A phenylalanine on one of the target's β-strands is the most distinctive residue of this site, with side chains from separate binder helices gathered around it. The target is a DUF4124 domain-containing protein, and the binder is a helical minibinder of 94 residues.

Target sequence: MKTATIILAMLLTPSAWAGSYYACTGPDGKKSFQDKPCPDSHTEQTKEFQELPPTSAGTYDPQALADKLGADNQRRQLDRDITRSERRIREYSEQMNGELSALRQKKSYANNNLAGAQWQTSISEEMSAVTAKYQTMIDAEKDRLAHLREQRAGLSEQ

Starting binder: SDVEEEVEEIISELKRIVRDREKLDDETRKILALEMINIIVEEDDEEGMDYVFNLLFNELSKILKSNPDRAGEVGNLKKLLQDIYDEVMEELDD

Modelled complex:
């Protein structure tokens, strides 16, 4: 007969610092952010953020801290710019495809005669103009995206 | 300009807190960061928002470097501003 002593291990979790704020959207669609609940007329979202440790928890070198936060900011700005550039390319491609699809549908209604053939040629010329317009915008944005990615990669080498 | 005056006002309030040796605790940093976010989101587009964010961020860097004894508290405010701004901008991008 063995007495099994079950030691209840206390769940020792690290303290988590979580803060919150309210994102308020007014009836006019304007957004505001505050530490207290939103007015009744507003749509309210509760947002969370990771609180930083107390300042006494670590030693700070002011120049090193400023440089680290500056580097973090540069990285975050490039990541945002890349995401926006990628979104613009997708939006231009979708707009181009929508316009071309509408023109293809118009082209399919052509009569089998000379007037129908001339109408198909006119629509094909319009489709070429639409393609050229959007491809110019897409190519410019791809060039910008490539530049942004090169800048971002330069930061990661450290 | 109107936005630059708003930036000067909130930066002057932070400079007063630091000069007068007032506590820059978690609650005060949150209120200041949210006020800064409210200034930023008054801009019409994301590029305008980034401009104002970087204006505030650079002013905080100057205060941090000029006040080494408060660098941790000002650094925490800068980090909090970055984190909330990223969340706000991510939500706009969908």

That phenylalanine, target Phe33, meets Leu34, Ile37 and Val41 from binder helix 2 and Val88 from helix 4. Binder helices 3 and 4 also follow a long target helix, which is largely nonpolar from Pro62 to Leu69 and rich in arginine from Arg76 onward. All structures and affinity changes described here are computational estimates that only experiments could confirm. Each variant is built on the incumbent, the best design so far, and compared with it.

## Variant 1: positions 34, 46 and 76

Leu34→Ala/Glu46→Asp/Asn76→His is expected to reduce affinity. Alanine still touches target Phe33 and Gln34 but falls short of Tyr21 and Asp35. Histidine lies against target Leu52 and Thr55 without asparagine's hydrogen bond to the Pro53 backbone, while aspartate preserves the salt bridges to target Arg84 and Arg87. The lost packing and backbone bond are plausible causes, though neither is isolated. The starting design remains the incumbent.

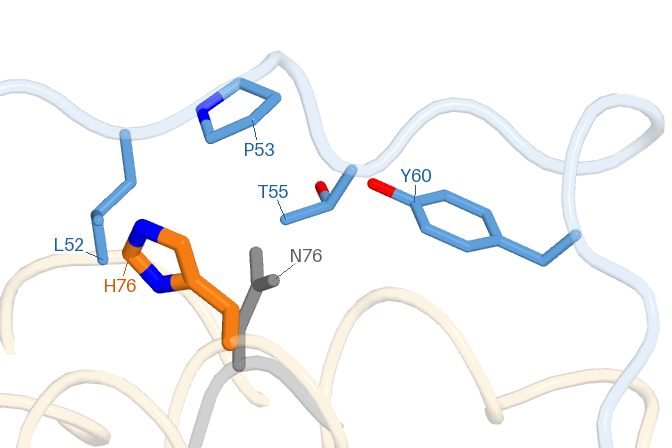
Asn76→His, with the old side chain in gray, the new one in orange, and target Leu52, Pro53, Thr55 and Tyr60 in blue. The close-ups each come from a single predicted structure, whose polar contacts are dashed; the text counts only contacts that most of the models share.

## Variant 2: positions 30, 57 and 76

Reduced affinity is expected from Lys30→Met/Phe57→Val/Asn76→Thr, so the set is dropped. The binder's Phe57 ring covers target Leu69, Gly70 and Asn73, whereas valine only grazes Asn73. A glycine leaves a hollow on a helix surface, which a large ring is probably better able to fill. Threonine gives up target Leu52 and the Pro53 backbone bond, and methionine trades target Ser20, Asp35 and Phe49 for Gly19. With so much lost together, no single mutation can be blamed.

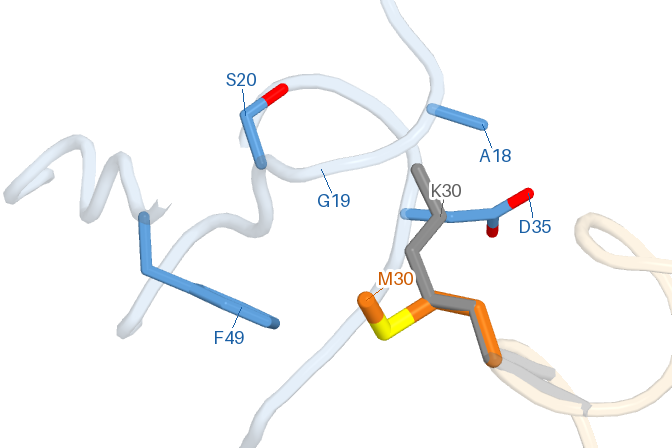
Lys30→Met beside target Gly19, Ser20, Asp35 and Phe49.

## Variant 3: position 46

Glu46→Gln is expected to leave affinity about the same and is not kept. The salt bridges to target Arg84 and Arg87 disappear, but glutamine still rests against Arg84 and hydrogen-bonds to it. The charge seems dispensable, perhaps because water competes strongly with ion pairs at a protein surface.

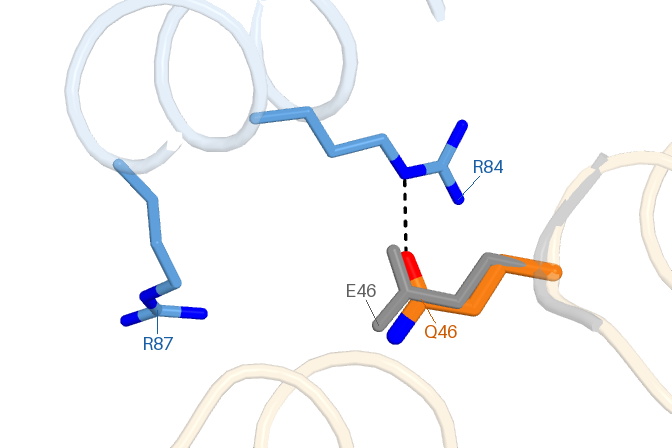
Glu46→Gln with target Arg84 and Arg87.

## Variant 4: position 72

With Gly72→Ala, no appreciable change in affinity is expected. The added methyl group turns a glancing approach to target Thr55 and Tyr60 into real contact. Alanine also generally suits a helix better than glycine, but any benefit is too small to show, and the incumbent keeps glycine.

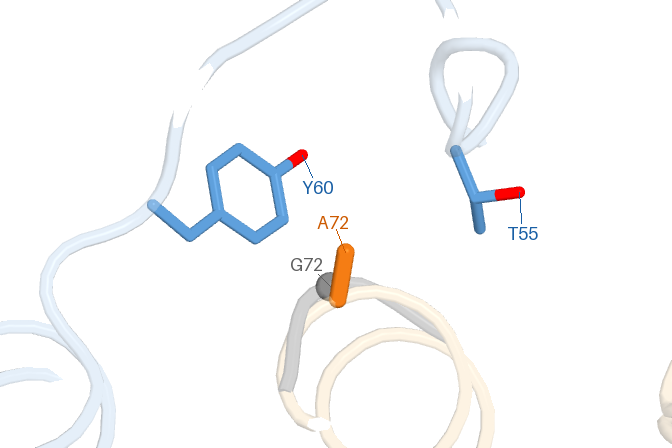
Gly72→Ala near target Thr55 and Tyr60.

## Variant 5: positions 60, 65 and 75

Leu60→Lys/Lys65→Leu/Gly75→Ala is expected to reduce affinity sharply and is discarded. The variant cannot be placed reliably on the target, so only the old contacts offer clues. Binder Lys65 touches target Ala66. Binder Leu60 has no stable target contact and may support the binder's own core, where a charge would be costly. Binder Gly75 brushes target Leu65 and Leu69, where even a methyl group might crowd the interface. Both explanations are conjecture.

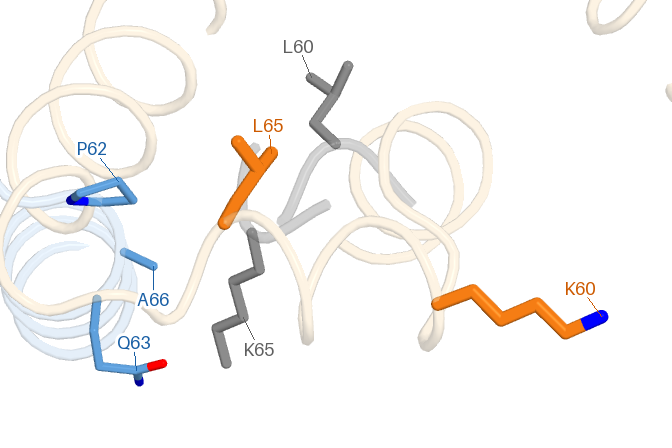
Lys65→Leu and Leu60→Lys, overlaid on the incumbent's pose, with target Pro62, Gln63 and Ala66.

## Variant 6: position 79

Expected affinity holds steady with Lys79→Phe. Lysine lies across target Leu52 and Leu69, with its charge close to the similarly charged Arg76. Phenylalanine removes that repulsion and keeps Leu52, but exchanges Leu69 for target Gln50. Elsewhere, binder Leu34 loses target Phe33 and gains Phe49. The gains and losses may cancel, and lysine stays.

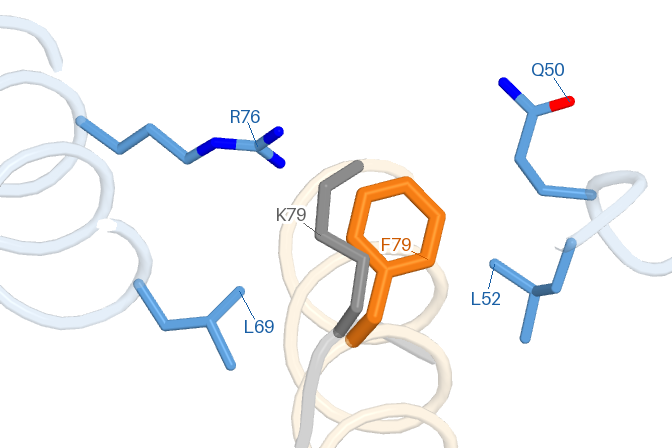
Lys79→Phe among target Gln50, Leu52, Leu69 and Arg76.

## Variant 7: position 68

Pro68→Phe is expected to make little difference to affinity. In the loop between binder helices 3 and 4, either residue sits against target Pro62. The larger ring finds no further partner and is not carried forward.

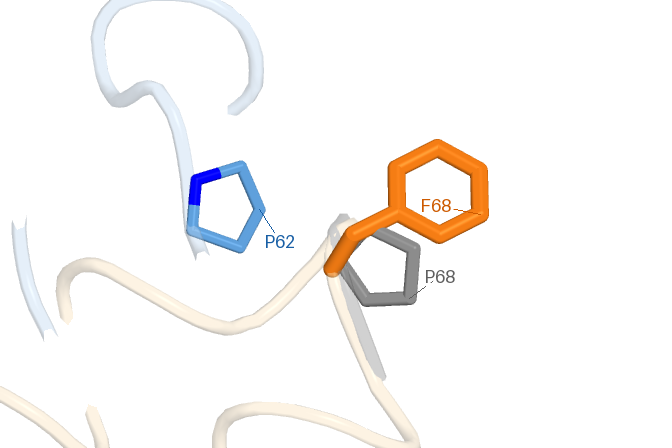
Pro68→Phe next to target Pro62.

## Variant 8: position 82

Gln82→Met is expected to enhance affinity. From binder helix 4, glutamine leans on target Arg76. Methionine settles against target Asn73, and its backbone hydrogen-bonds to Arg76. A flexible, nonpolar side chain probably fits along the target helix without the cost of stripping water from an amide. As the only mutation, Met82 earns the credit, and this variant becomes the incumbent.

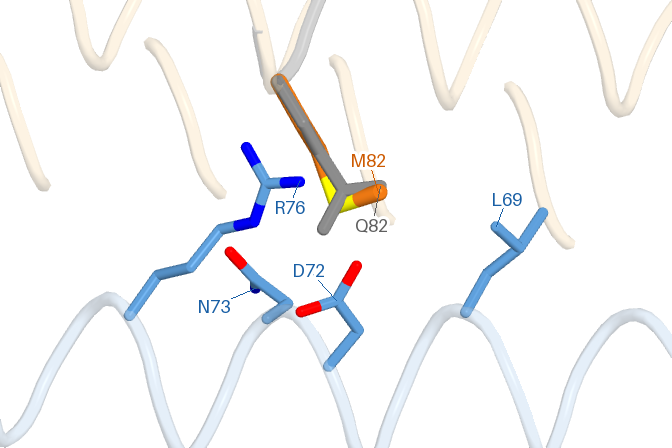
Gln82→Met with target Leu69, Asp72, Asn73 and Arg76.

## Variant 9: positions 54, 65 and 85

Enhanced affinity is expected from Asn54→Gln/Lys65→Leu/Tyr85→Phe, and all three mutations join Met82 in the incumbent. Glutamine, longer by a methylene, keeps the hydrogen bond to target Asn73 and also reaches Gln77, a helical turn away. Leucine retains the contacts that lysine makes by now with target Gln63 and Ala66, and adds Pro62 at the nonpolar start of that helix. Phenylalanine lies against target Arg80 just as tyrosine does.

The wider hydrogen bonding and the added nonpolar contact could each help, but their shares are unknown. Leucine's presence here suggests that the trouble in variant 5 lies with Leu60→Lys or Gly75→Ala.

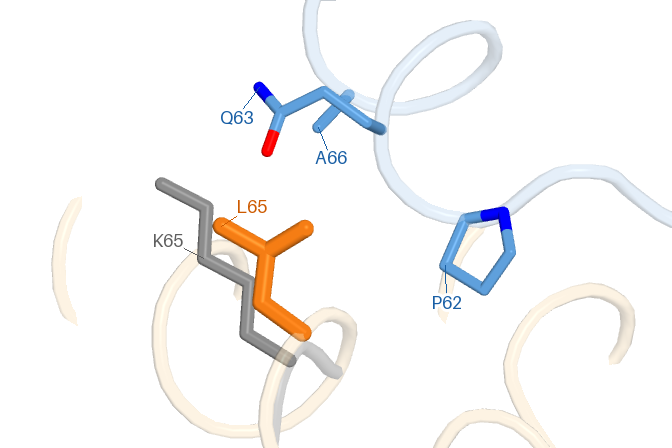
Lys65→Leu beside target Pro62, Gln63 and Ala66.

## Variant 10: position 53

Phe53→Tyr leaves expected affinity level with the new incumbent's. The ring stays against target Asn73 and gains a hydrogen bond to it, while binder Asp50 loses its salt bridge to target Arg80. One polar interaction may simply offset the other, and phenylalanine is retained.

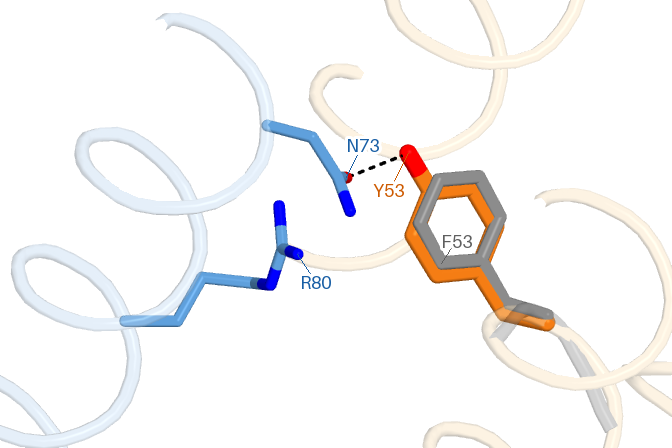
Phe53→Tyr with target Asn73 and Arg80.

## Variant 11: position 80

A large reduction in affinity is expected for Leu80→Pro, which is rejected. Proline touches target Phe49, as leucine does, but contacts shift along binder helix 4. Binder Asn76, Lys79 and Met82 lose their packing with target Leu52, Leu69 and Asp72, respectively, while new contacts form around target Phe49 and Gln50. Proline lacks the backbone amide hydrogen that a helix relies on, so distortion of this central helix is the likely cause.

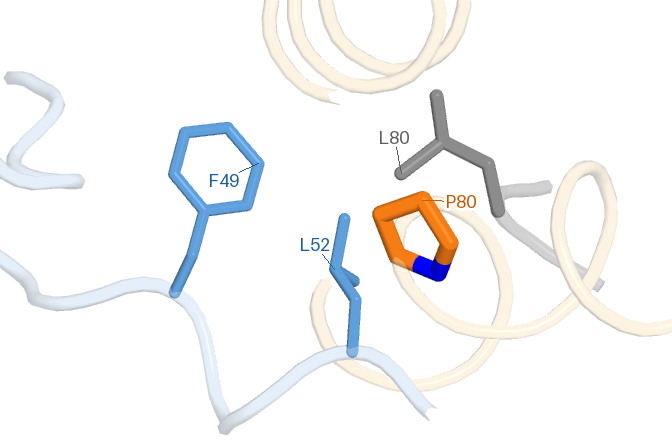
Leu80→Pro near target Phe49 and Leu52.

## Variant 12: position 91

Glu91→Ala is expected to be neutral for affinity. It removes a salt bridge to target Lys47, and alanine finds no lasting contact in its place. This ion pair near the binder's C-terminus apparently contributes little. The incumbent stands.

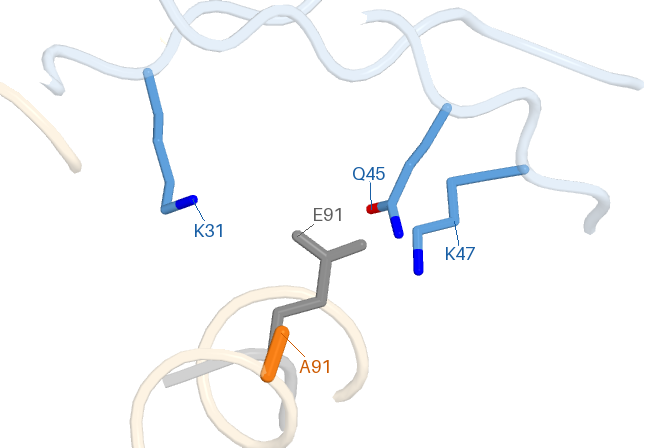
Glu91→Ala with target Lys31, Gln45 and Lys47.

## Variant 13: positions 30, 31 and 78

For Lys30→Ile/Ile31→Lys/Lys78→Met, affinity is expected to stay much the same. Isoleucine keeps target Phe49 but loses the hydrogen bond to the Ser20 backbone, and the new Lys31 makes fuller contact with target Asp35. Methionine touches target Leu69 as lysine does, although binder Lys79 slips off that residue. The Ser20 bond appears either minor or compensated. None of the mutations is kept.

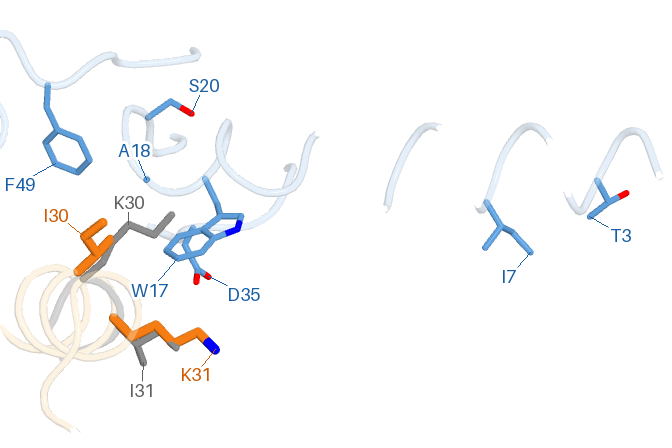
Lys30→Ile and Ile31→Lys with target residues including Trp17, Ser20, Asp35 and Phe49.

## Variant 14: position 76

Asn76→Gln is expected to preserve affinity, leaving the incumbent in place. The longer amide reproduces both the contact with target Leu52 and the hydrogen bond to the Pro53 backbone. Histidine and threonine lack that bond in variants 1 and 2, which hints that it matters, though both come with other mutations.

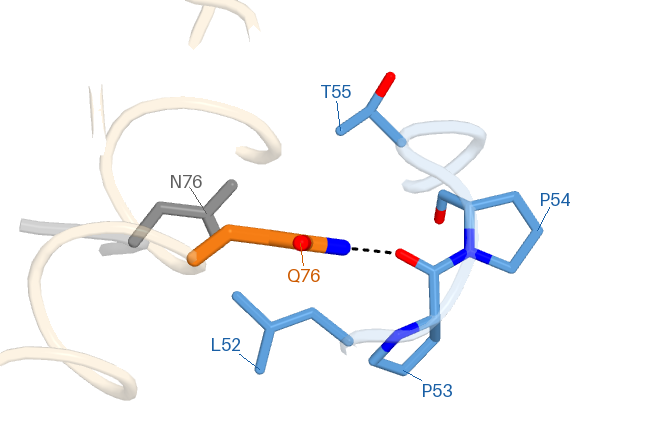
Asn76→Gln along target Leu52, Pro53, Pro54 and Thr55.

## Variant 15: glutamine at position 27

No real shift in affinity is expected from Glu27→Gln. In the incumbent, this glutamate on binder helix 2 has no consistent target partner. The neutral amide hydrogen-bonds to target Asp35, but may only be replacing a bond to water, and it is not adopted.

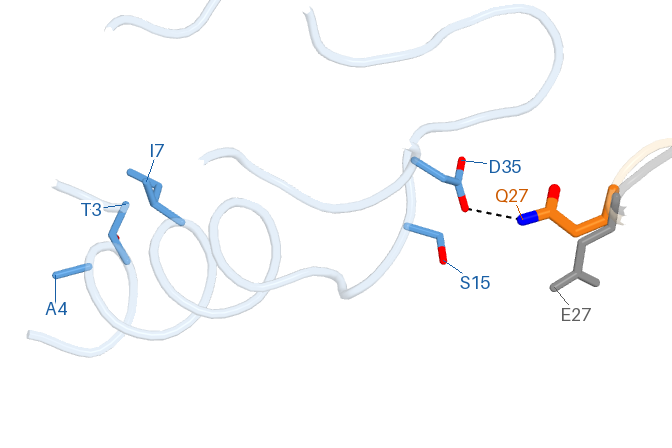
Glu27→Gln near target Thr3, Ile7, Ser15 and Asp35.

## Variant 16: asparagine at position 27

Glu27→Asn also leaves expected affinity essentially unchanged. Where glutamate makes no firm contact, the shorter amide only skims target Asp35. Since the acid and both amides fare alike, the position looks peripheral, and glutamate stays.

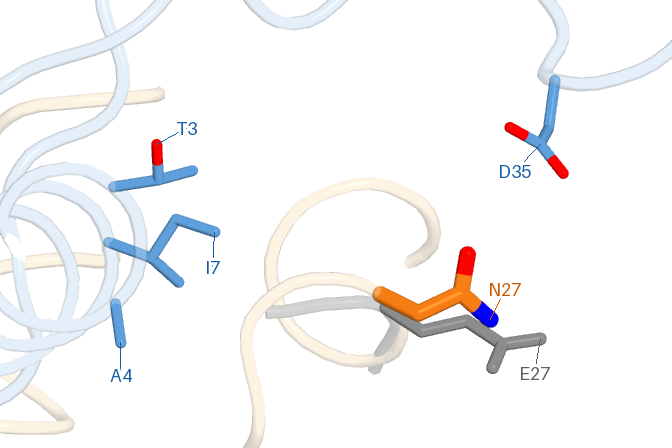
Glu27→Asn near target Thr3, Ala4, Ile7 and Asp35.

## Variant 17: positions 50, 51 and 72

Together, Asp50→Glu/Tyr51→Lys/Gly72→Glu are expected to have little effect on affinity and are set aside. Binder Glu50 keeps the salt bridge to target Arg80 and avoids the like charge of Asp81, but loses the Arg84 bridge and touches Gln77 without hydrogen-bonding to it. These changes may balance. Neither residue at binder position 51 engages the target steadily, and position 72 remains at the fringe, near target Thr55 and Leu65.

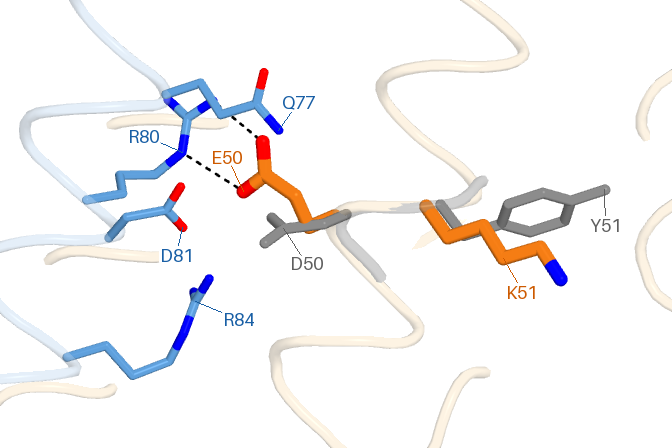
Asp50→Glu and Tyr51→Lys with target Gln77, Arg80, Asp81 and Arg84.

## Variant 18: positions 46, 65 and 78

Glu46→Tyr/Leu65→Phe/Lys78→Tyr is expected to reduce affinity, so the incumbent is retained. Binder Tyr46 hydrogen-bonds to target Asp81 but forfeits the salt bridges to Arg84 and Arg87, and binder Asp50 loses its Arg84 bridge too. Phenylalanine keeps target Gln63 while leaving Pro62 and Ala66. Binder Tyr78 still touches target Leu69, but binder Phe57 no longer does. Because variant 3 tolerates a neutral residue at position 46, poorer packing from the bulky rings is a plausible cause, though no mutation is isolated.

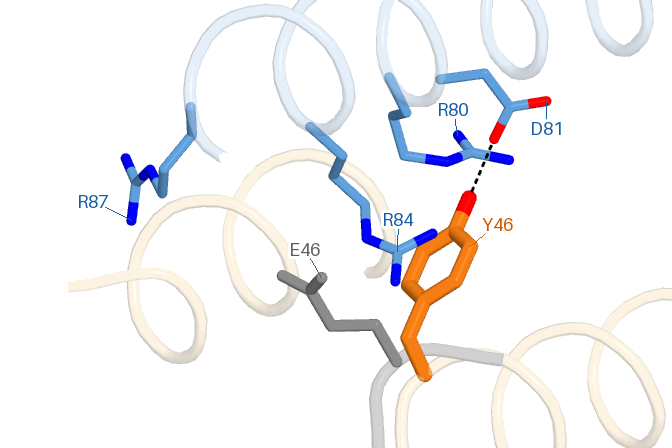
Glu46→Tyr among target Arg80, Asp81, Arg84 and Arg87.

## The final design and what the target favors

The best design is variant 9: SDVEEEVEEIISELKRIVRDREKLDDETRKILALEMINIIVEEDDEEGMDYVFQLLFNELSKILLSNPDRAGEVGNLKKLLMDIFDEVMEELDD

It carries Asn54→Gln/Lys65→Leu/Gln82→Met/Tyr85→Phe, which together are expected to enhance affinity greatly over the start. Its interface is predicted with confidence.

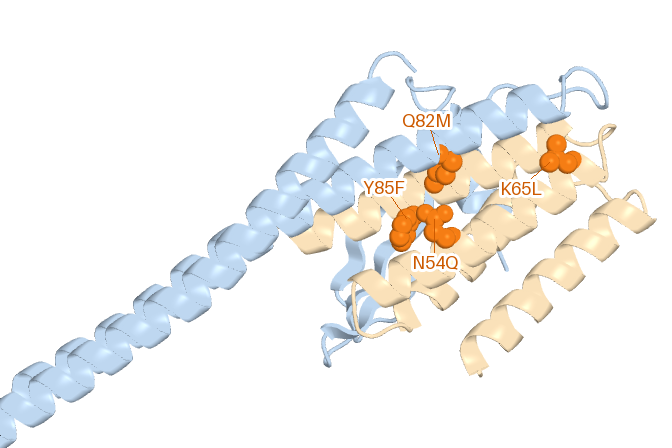
The final complex, with the target in pale blue, the binder in pale orange and the side chains that differ from the start as orange spheres.

The predictions favor a close, largely nonpolar fit along the target helix. The clearest case is methionine at binder position 82, which in the final model lies against target Asp72, Asn73 and Arg76. Supported as a group are binder Leu65 at target Pro62 and Ala66, binder Gln54 spanning target Asn73 and Gln77, and binder Phe85 against target Arg80. Combined mutations suggest, less firmly, keeping a large ring at position 57, leucine at 34 in the nonpolar cluster around target Phe33, and an amide at 76 for the target's Pro53 backbone.

Acids at binder positions 46, 50, 83, 86 and 93 complement the target's arginines, although the charge at 46 can go without predicted cost and the last three are untested. The mutations tried at 27, 53, 68, 72, 79 and 91 bring no predicted gain. The predictions argue most strongly against proline within helix 4, and against the combination containing lysine at 60 and alanine at 75. They also disfavor the sets that shrink the nonpolar side chains at 34 or 57, or that place aromatic rings at 46, 65 and 78 together.